Designing a nanobody against the bacterial phosphocarrier protein HPr

HPr poses a problem of shape and water. It is a small, compact protein whose helices and strands mix charged side chains with small nonpolar ones. A binder has to fit that shallow relief while repaying each polar group for the water it displaces.

Here is the target: MGRTKSSELEIVNPLGLHARAAAKLVGLANKYESEVWIGKDGQEVNGKSILGVLMLACGQGSRISLRVEGKDADKAHGALADLVGAGFGEI

And here is the starting nanobody: QVQLQESGGGLVQPGGSLRLSCAASGTDVRSVGMGWYRQAPGKERELVASITYEDDIEYAESVEGRFTISRDNVKNTLYLQMNSLKPEDTAMYYCRDYRRQSWGQGTQVTVSS

A model of the two together, with the target as the first chain:
Amino acid sequence: MGRTKSSELEIVNPLGLHARAAAKLVGLANKYESEVWIGKDGQEVNGKSILGVLMLACGQGSRISLRVEGKDADKAHGALADLVGAGFGEI
Amino acid sequence: QVQLQESGGGLVQPGGSLRLSCAASGTDVRSVGMGWYRQAPGKERELVASITYEDDIEYAESVEGRFTISRDNVKNTLYLQMNSLKPEDTAMYYCRDYRRQSWGQGTQVTVSS
Repeated sequence: MGRTKSSELEIVNPLGLHARAAAKLVGLANKYESEVWIGKDGQEVNGKSILGVLMLACGQGSRISLRVEGKDADKAHGALADLVGAGFGEI
Repeated sequence: QVQLQESGGGLVQPGGSLRLSCAASGTDVRSVGMGWYRQAPGKERELVASITYEDDIEYAESVEGRFTISRDNVKNTLYLQMNSLKPEDTAMYYCRDYRRQSWGQGTQVTVSS
């Protein structure tokens, strides 16, 4: 039985979740076995899908949800939350 | 509530060393990613060094080999050891908690002969 970790995060870098930032997010998410779901404005996408993540069109200041489900959910959630909070290395 | 307090700055000659401290409360330095940033007058704030909760470390190219980020989980404190300081390292230095988006008030480092 896997664990679920959820939180709400803010996009902090000026360019937001554009192609390079999305690639970093998706690449990191794919290192974990847990399912990763990213939500905005009632829409939830697979955090391991670059096309899904790009479709959210998150700009600076956007609030997103991060829902991670699986046996490594604690580690995956922590790593992803830190990446978002660090502005994907762009700040 | 997270509070971050930087200290350890000061005036130092080129080639000298300083150790900055960032004492944290309201958060656990071992459970969140953190970083050191600096801002010189008229410049944008820039990343100096970061450490993830899994101990992955990154440095700005301008400080690699001279600066070392670390943390002391017992004292709940983030450190920046700065060696071989240069005049271009002069800036206000800040620590940052990535999870809560908290910043400290900053500590001034001035490198001048």

Every structure and every verdict on binding comes from computation, and nothing is measured. Numbering runs straight along each chain, with no antibody scheme. Substitutions are always in the nanobody, and each round modifies the working design, the best so far, and is compared with it. We begin without a reliable picture of how the nanobody docks.

Round one makes R99→S and Q101→P in CDR3, and the predicted binding outcome is a loss. A positive charge goes and the backbone stiffens, but neither version docks convincingly, so there are no contacts to blame.

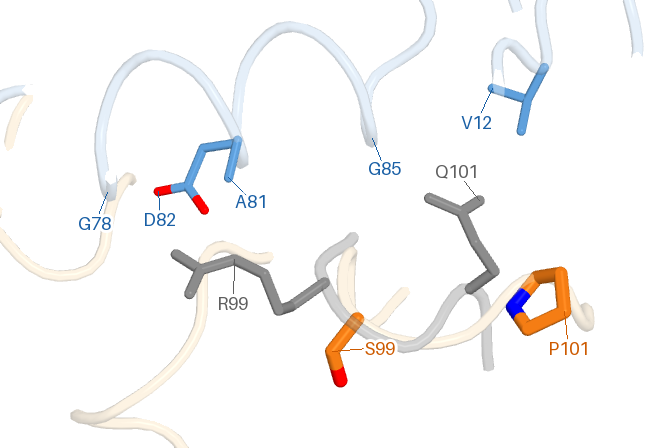
R99→S and Q101→P with target V12, G78, A81, D82 and G85; in close-ups, old side chains are gray, new ones orange and target residues blue. Only one of the repeated predictions is pictured each time, with dashes for its possible hydrogen bonds; the text goes by what most predictions agree on, which may be fewer bonds.

With V32→Y in CDR1 and Y53→L in CDR2, the modelled bond with the target is weaker than in the working design. One loop gains an aromatic ring, the other loses one, and the docking stays uncertain.

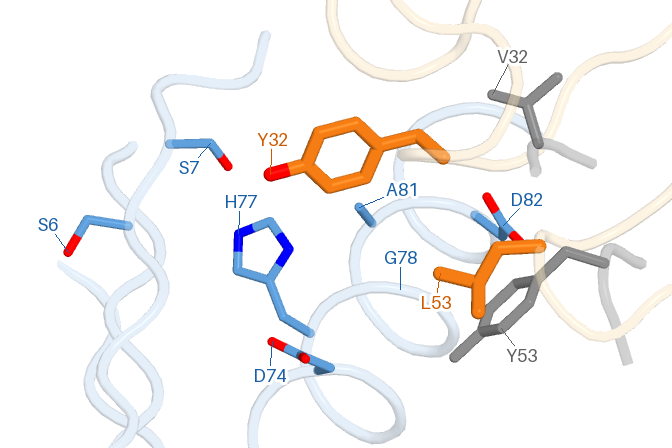
V32→Y and Y53→L with target D74, H77, G78, A81 and D82.

Next come Y53→W and Y98→T, which I'd call a predicted loser. A larger ring in CDR2 and a smaller side chain in CDR3 yield no dependable interface.

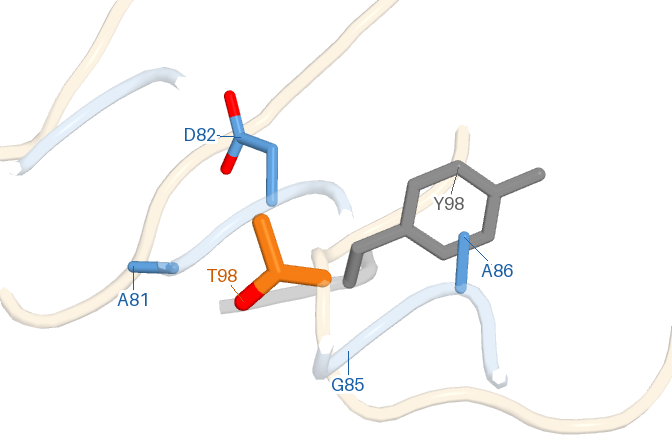
Y98→T with target A81, D82, G85 and A86.

For R96→H and Q101→V, the computed outcome is a loss. Both shorten polar CDR3 side chains, though without a settled complex I can't say why that matters.

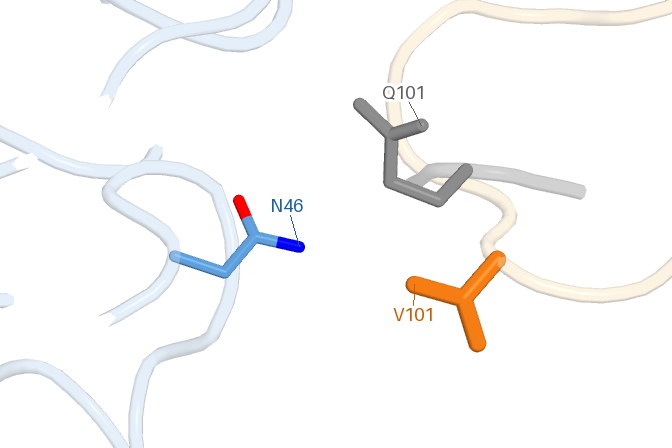
Q101→V with target N46, the old binder laid onto the new pose.

In the G33→A and R96→A variant, binding is expected to be weaker. CDR1 gains a methyl group and CDR3 loses a charge, and the placement remains unresolved.

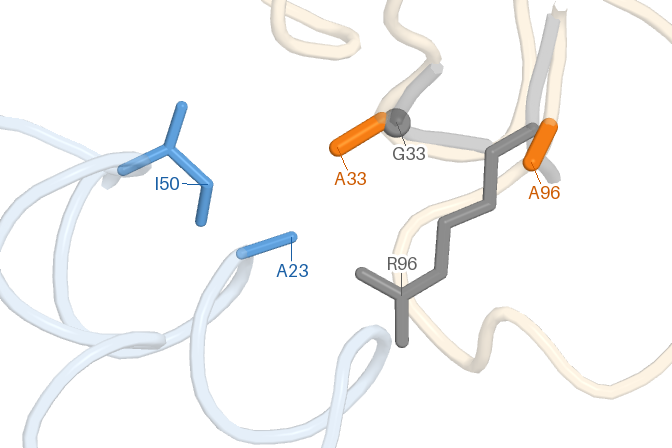
G33→A and R96→A with target A23 and I50, the old binder laid onto the new pose.

I'd call Y53→D with R99→K a loser in the prediction. An acid replaces a ring and one base replaces another, again without trustworthy contacts.

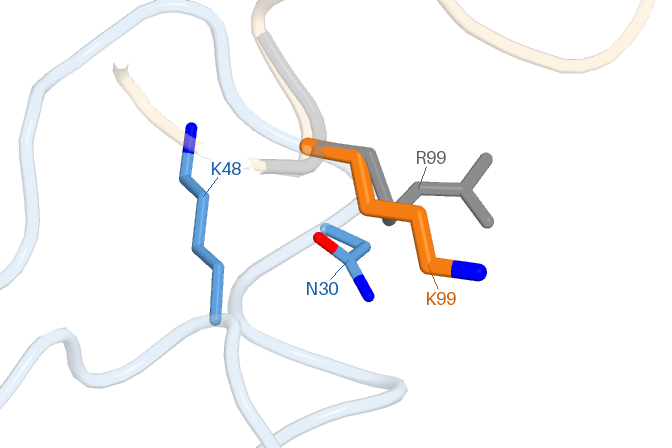
R99→K with target N30 and K48, the old binder laid onto the new pose.

The predicted outcome for Y53→F with Y98→L is a loss. Both tyrosines become purely nonpolar residues, and no convincing complex emerges. We still hold the starting sequence.

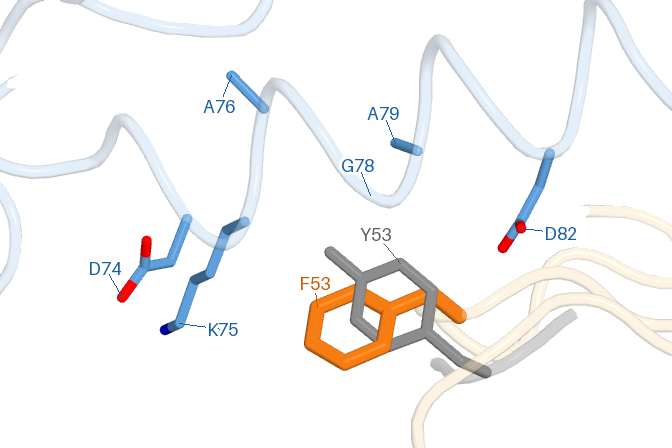
Y53→F with target K75, G78, A79 and D82.

With T52→K and Y53→F, both in CDR2, the modelled bond is far stronger, and this becomes the working design. At last we have contacts to read. The nanobody's K52 lies against target D82. F53 rests on the helix at target K75, G78 and A79, and its backbone hydrogen-bonds to D82. Glycine and alanine leave a low patch that plausibly suits a flat, nonpolar ring. The substitutions arrive together, so neither gets sole credit.

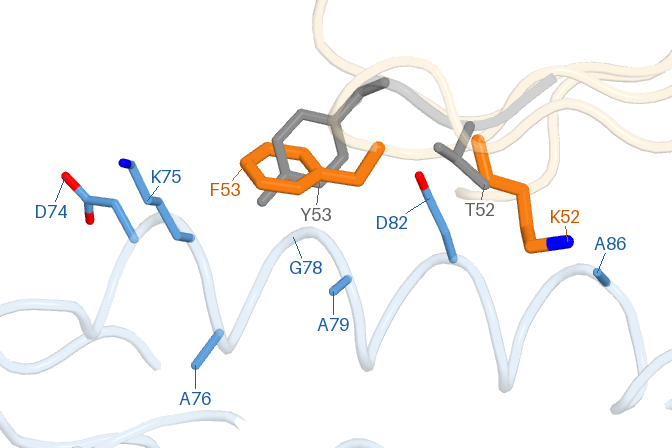
T52→K and Y53→F with target K75, G78, A79, D82 and A86.

I'd call Y98→L with Q101→L a heavy predicted loser. In the working design, Y98 covers target G85 and A86, while Q101 touches target V12 and hydrogen-bonds to the G85 backbone. Leucine offers neither a flat face nor a hydrogen-bonding side chain, which may be why the docking becomes unreliable.

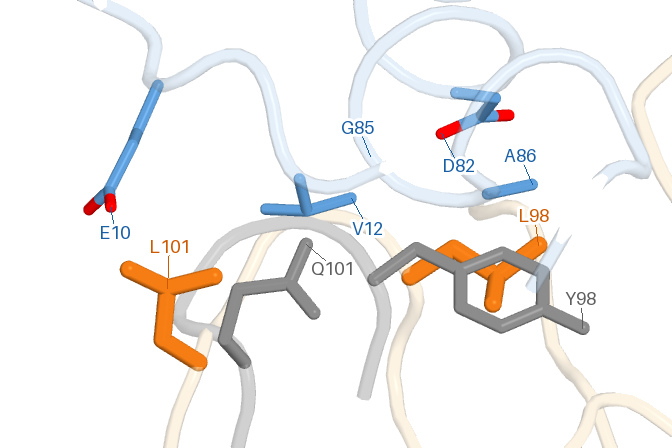
Y98→L and Q101→L with target E10, V12, D82, G85 and A86.

For G33→H and R96→Y, the computed outcome is a loss. The backbone of G33 had hydrogen-bonded to target D82, whereas histidine only leans against it. Tyrosine keeps R96's hydrogen bond to the target G85 backbone, but touches G85 in place of I91. The nanobody shifts, with K52 leaving D82 and F53 leaving K75 and G78. The new contacts made by its R99 and Q101 apparently don't compensate.

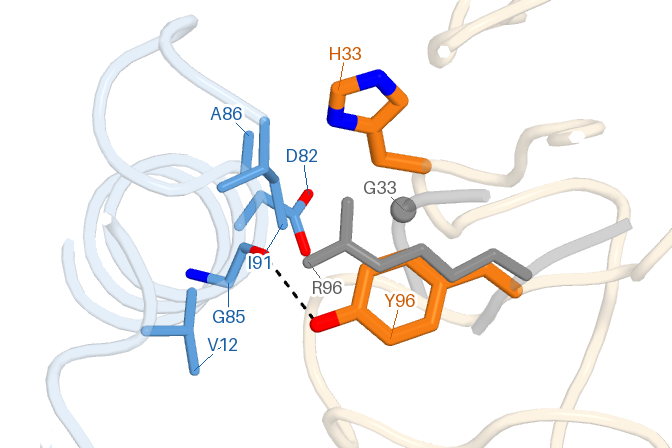
G33→H and R96→Y with target V12, D82, G85, A86 and I91.

In the V32→A and G33→K variant, predicted binding is far weaker, and the complex loses definition. V32 only grazed target D82, while G33 held it through the backbone. A lysine near an acid sounds attractive, but I suspect there is little room for one here.

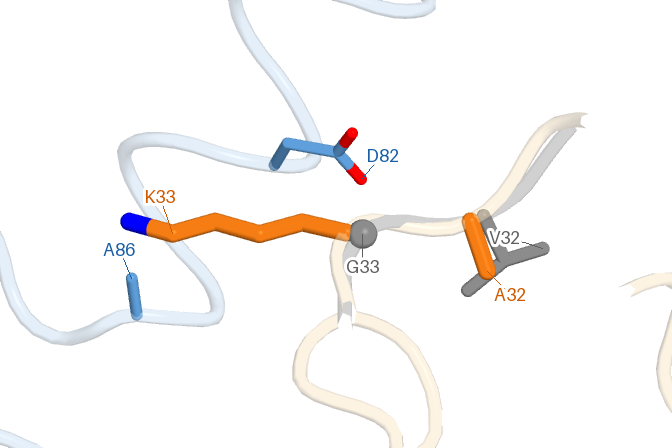
V32→A and G33→K with target D82 and A86, the variant laid onto the earlier pose.

I'd call S31→L with K52→N a big loser in the model. S31, in CDR1, had no consistent contact, and K52 lay against target D82. The variant has no dependable docking, and the contacts can't tell us which substitution is responsible.

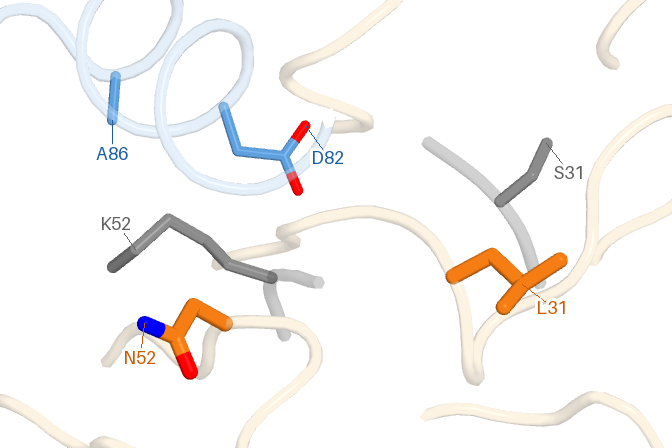
S31→L and K52→N with target D82 and A86.

The predicted outcome for F53→D and R96→N is a large loss, with no credible placement left. Aspartate puts a negative charge where the ring covered the helix, close to the target's acidic D82. Asparagine probably lacks the reach that let R96 engage target G85 and I91.

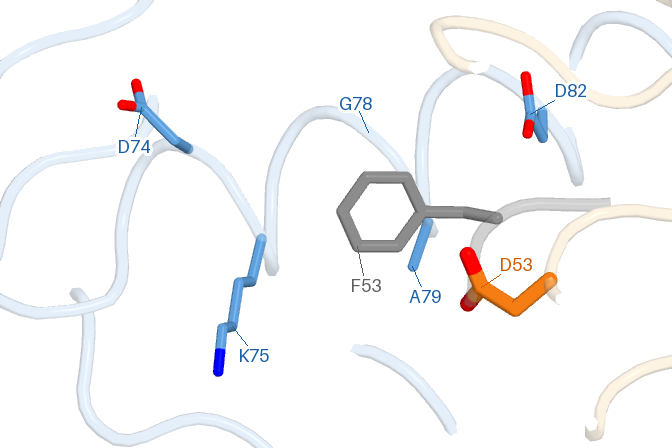
F53→D with target K75, G78, A79 and D82, the variant laid onto the earlier pose.

With R96→G and Y98→W, the modelled bond is far weaker and the docking uncertain. Glycine removes the side chain that met target G85 and I91. Tryptophan keeps an aromatic face for target G85 and A86, but its larger ring may fit differently.

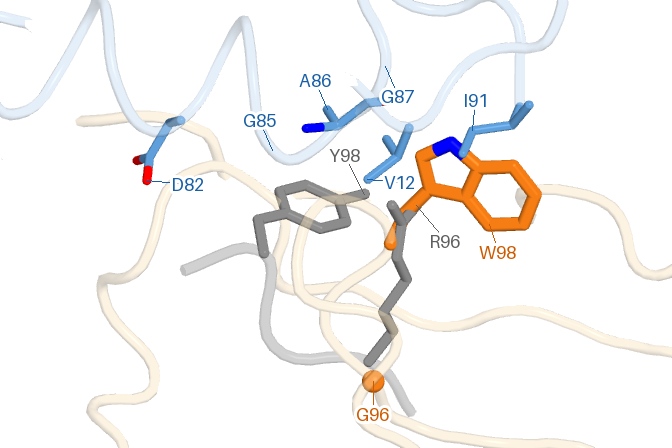
R96→G and Y98→W with target V12, D82, G85, A86 and I91, the variant laid onto the earlier pose.

I'd call G33→S with F53→L a heavy predicted loser. Serine keeps the backbone hydrogen bond to target D82 and adds one from its side chain. Leucine, however, touches only target G78, giving up K75, A79 and the backbone bond to D82. K52 also leaves D82, and the CDR3 contacts rearrange. Notice that adding a hydrogen bond need not improve an interface, perhaps because more is surrendered next door.

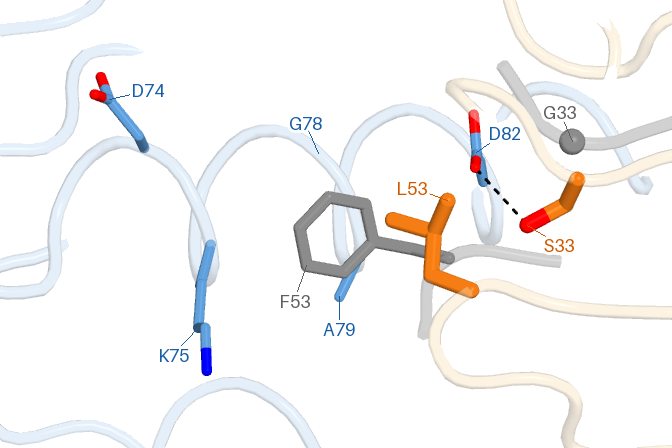
G33→S and F53→L with target K75, G78, A79 and D82.

For D55→G and D56→E in CDR2, the computed outcome is a wash, and we keep the working design. Neither position holds the target steadily, before or after. Elsewhere, the nanobody's Q101 trades target V12 and its hydrogen bond to G85 for a bond to the E10 backbone and contact with E10 and G85.

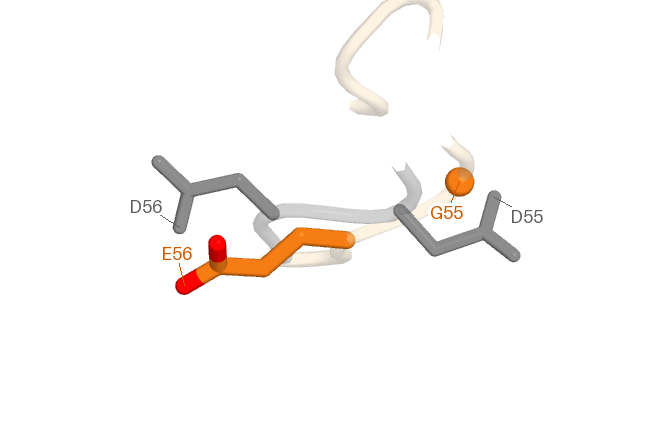
D55→G and D56→E, with no target residue close enough to draw.

In the R96→V and Q101→L variant, binding is expected to be far weaker. Both original side chains hydrogen-bonded to the target G85 backbone, and their hydrocarbon replacements cannot. That plausibly explains why the model no longer settles on a complex.

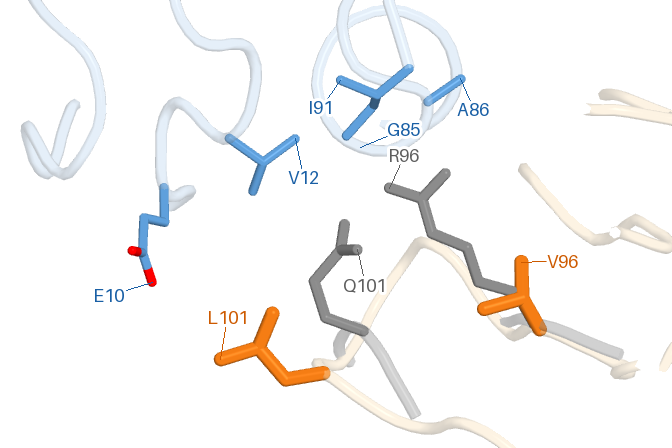
R96→V and Q101→L with target E10, V12, G85, A86 and I91, the variant laid onto the earlier pose.

I'd call F53→L with R96→Q another big predicted loser. The ring over target G78 and A79 goes, and the arginine reaching G85 and I91 becomes shorter and neutral. With both patches altered, no reliable docking survives.

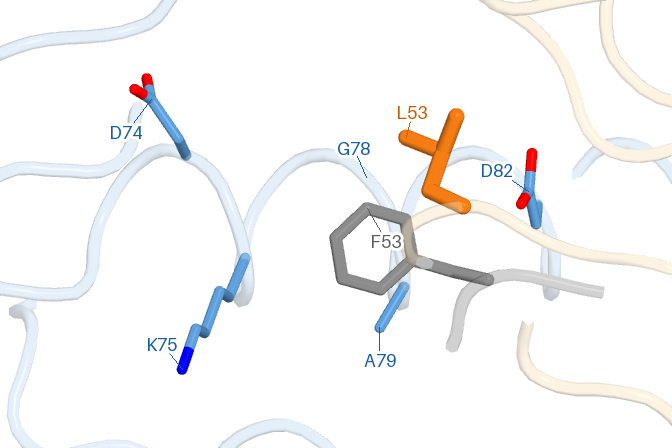
F53→L with target K75, G78, A79 and D82.

The predicted outcome for D28→I in CDR1 with K52→T is a large gain, and we carry both forward. Position 28 has no steady target contact as either residue. Threonine, the original residue at 52, gives up lysine's contact with target D82, so that contact is evidently dispensable. In CDR3, Y98 now meets D82, while R99 moves from target A81 to G78 and makes a backbone hydrogen bond to D82. F53 loses its own backbone bond to D82, and Q101 is off target V12. The benefit may be indirect, but these contacts don't reveal which substitution brings it.

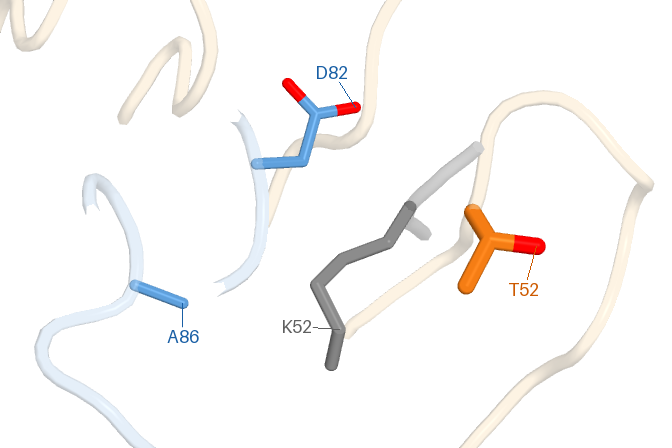
K52→T with target D82 and A86.

This is the best design overall: QVQLQESGGGLVQPGGSLRLSCAASGTIVRSVGMGWYRQAPGKERELVASITFEDDIEYAESVEGRFTISRDNVKNTLYLQMNSLKPEDTAMYYCRDYRRQSWGQGTQVTVSS

It differs from the start only by D28→I and Y53→F, yet it has a confidently modelled interface and far better predicted binding.

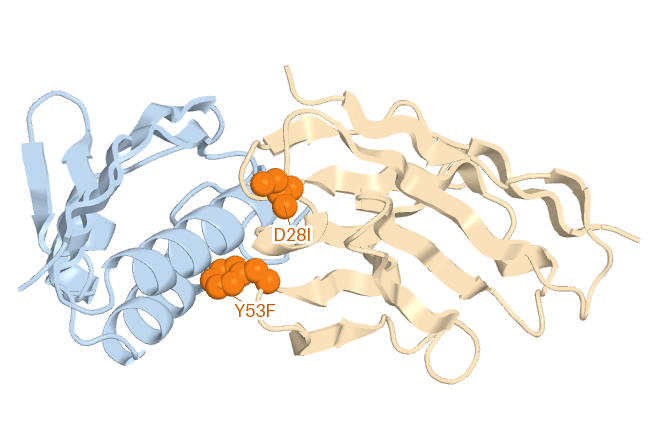
The final complex, with the target pale blue, the nanobody pale orange and side chains that differ from the start as orange spheres.

So what does HPr want? The predictions favor a binder that lies along the helix from target K75 to A86 and surrounds D82. That acid takes hydrogen bonds from the backbones of the nanobody's G33 and R99, and a salt bridge from the R99 side chain. The nanobody's E54 supplies the opposite charge for target K75.

Over the target's small residues, the predictions favor flat rings: F53 on G78 and A79, and Y98 on D82, G85 and A86. For the target's exposed backbone they favor long polar side chains, with R96 bonding to G85 and Q101 to E10. Target I91 gets its cover from R96 and the framework aromatics Y37 and W103.

Since the substitutions all come in pairs, the cautions for single positions are inferences. The predictions favor keeping glycine at nanobody position 33 and arginine at 96. They argue against leucine or acid at 53, against trading away the tyrosine at 98, and against nonpolar residues at 101. Positions 55 and 56 look tolerant, and the favored design has isoleucine at 28 and threonine at 52, although neither steadily touches the target.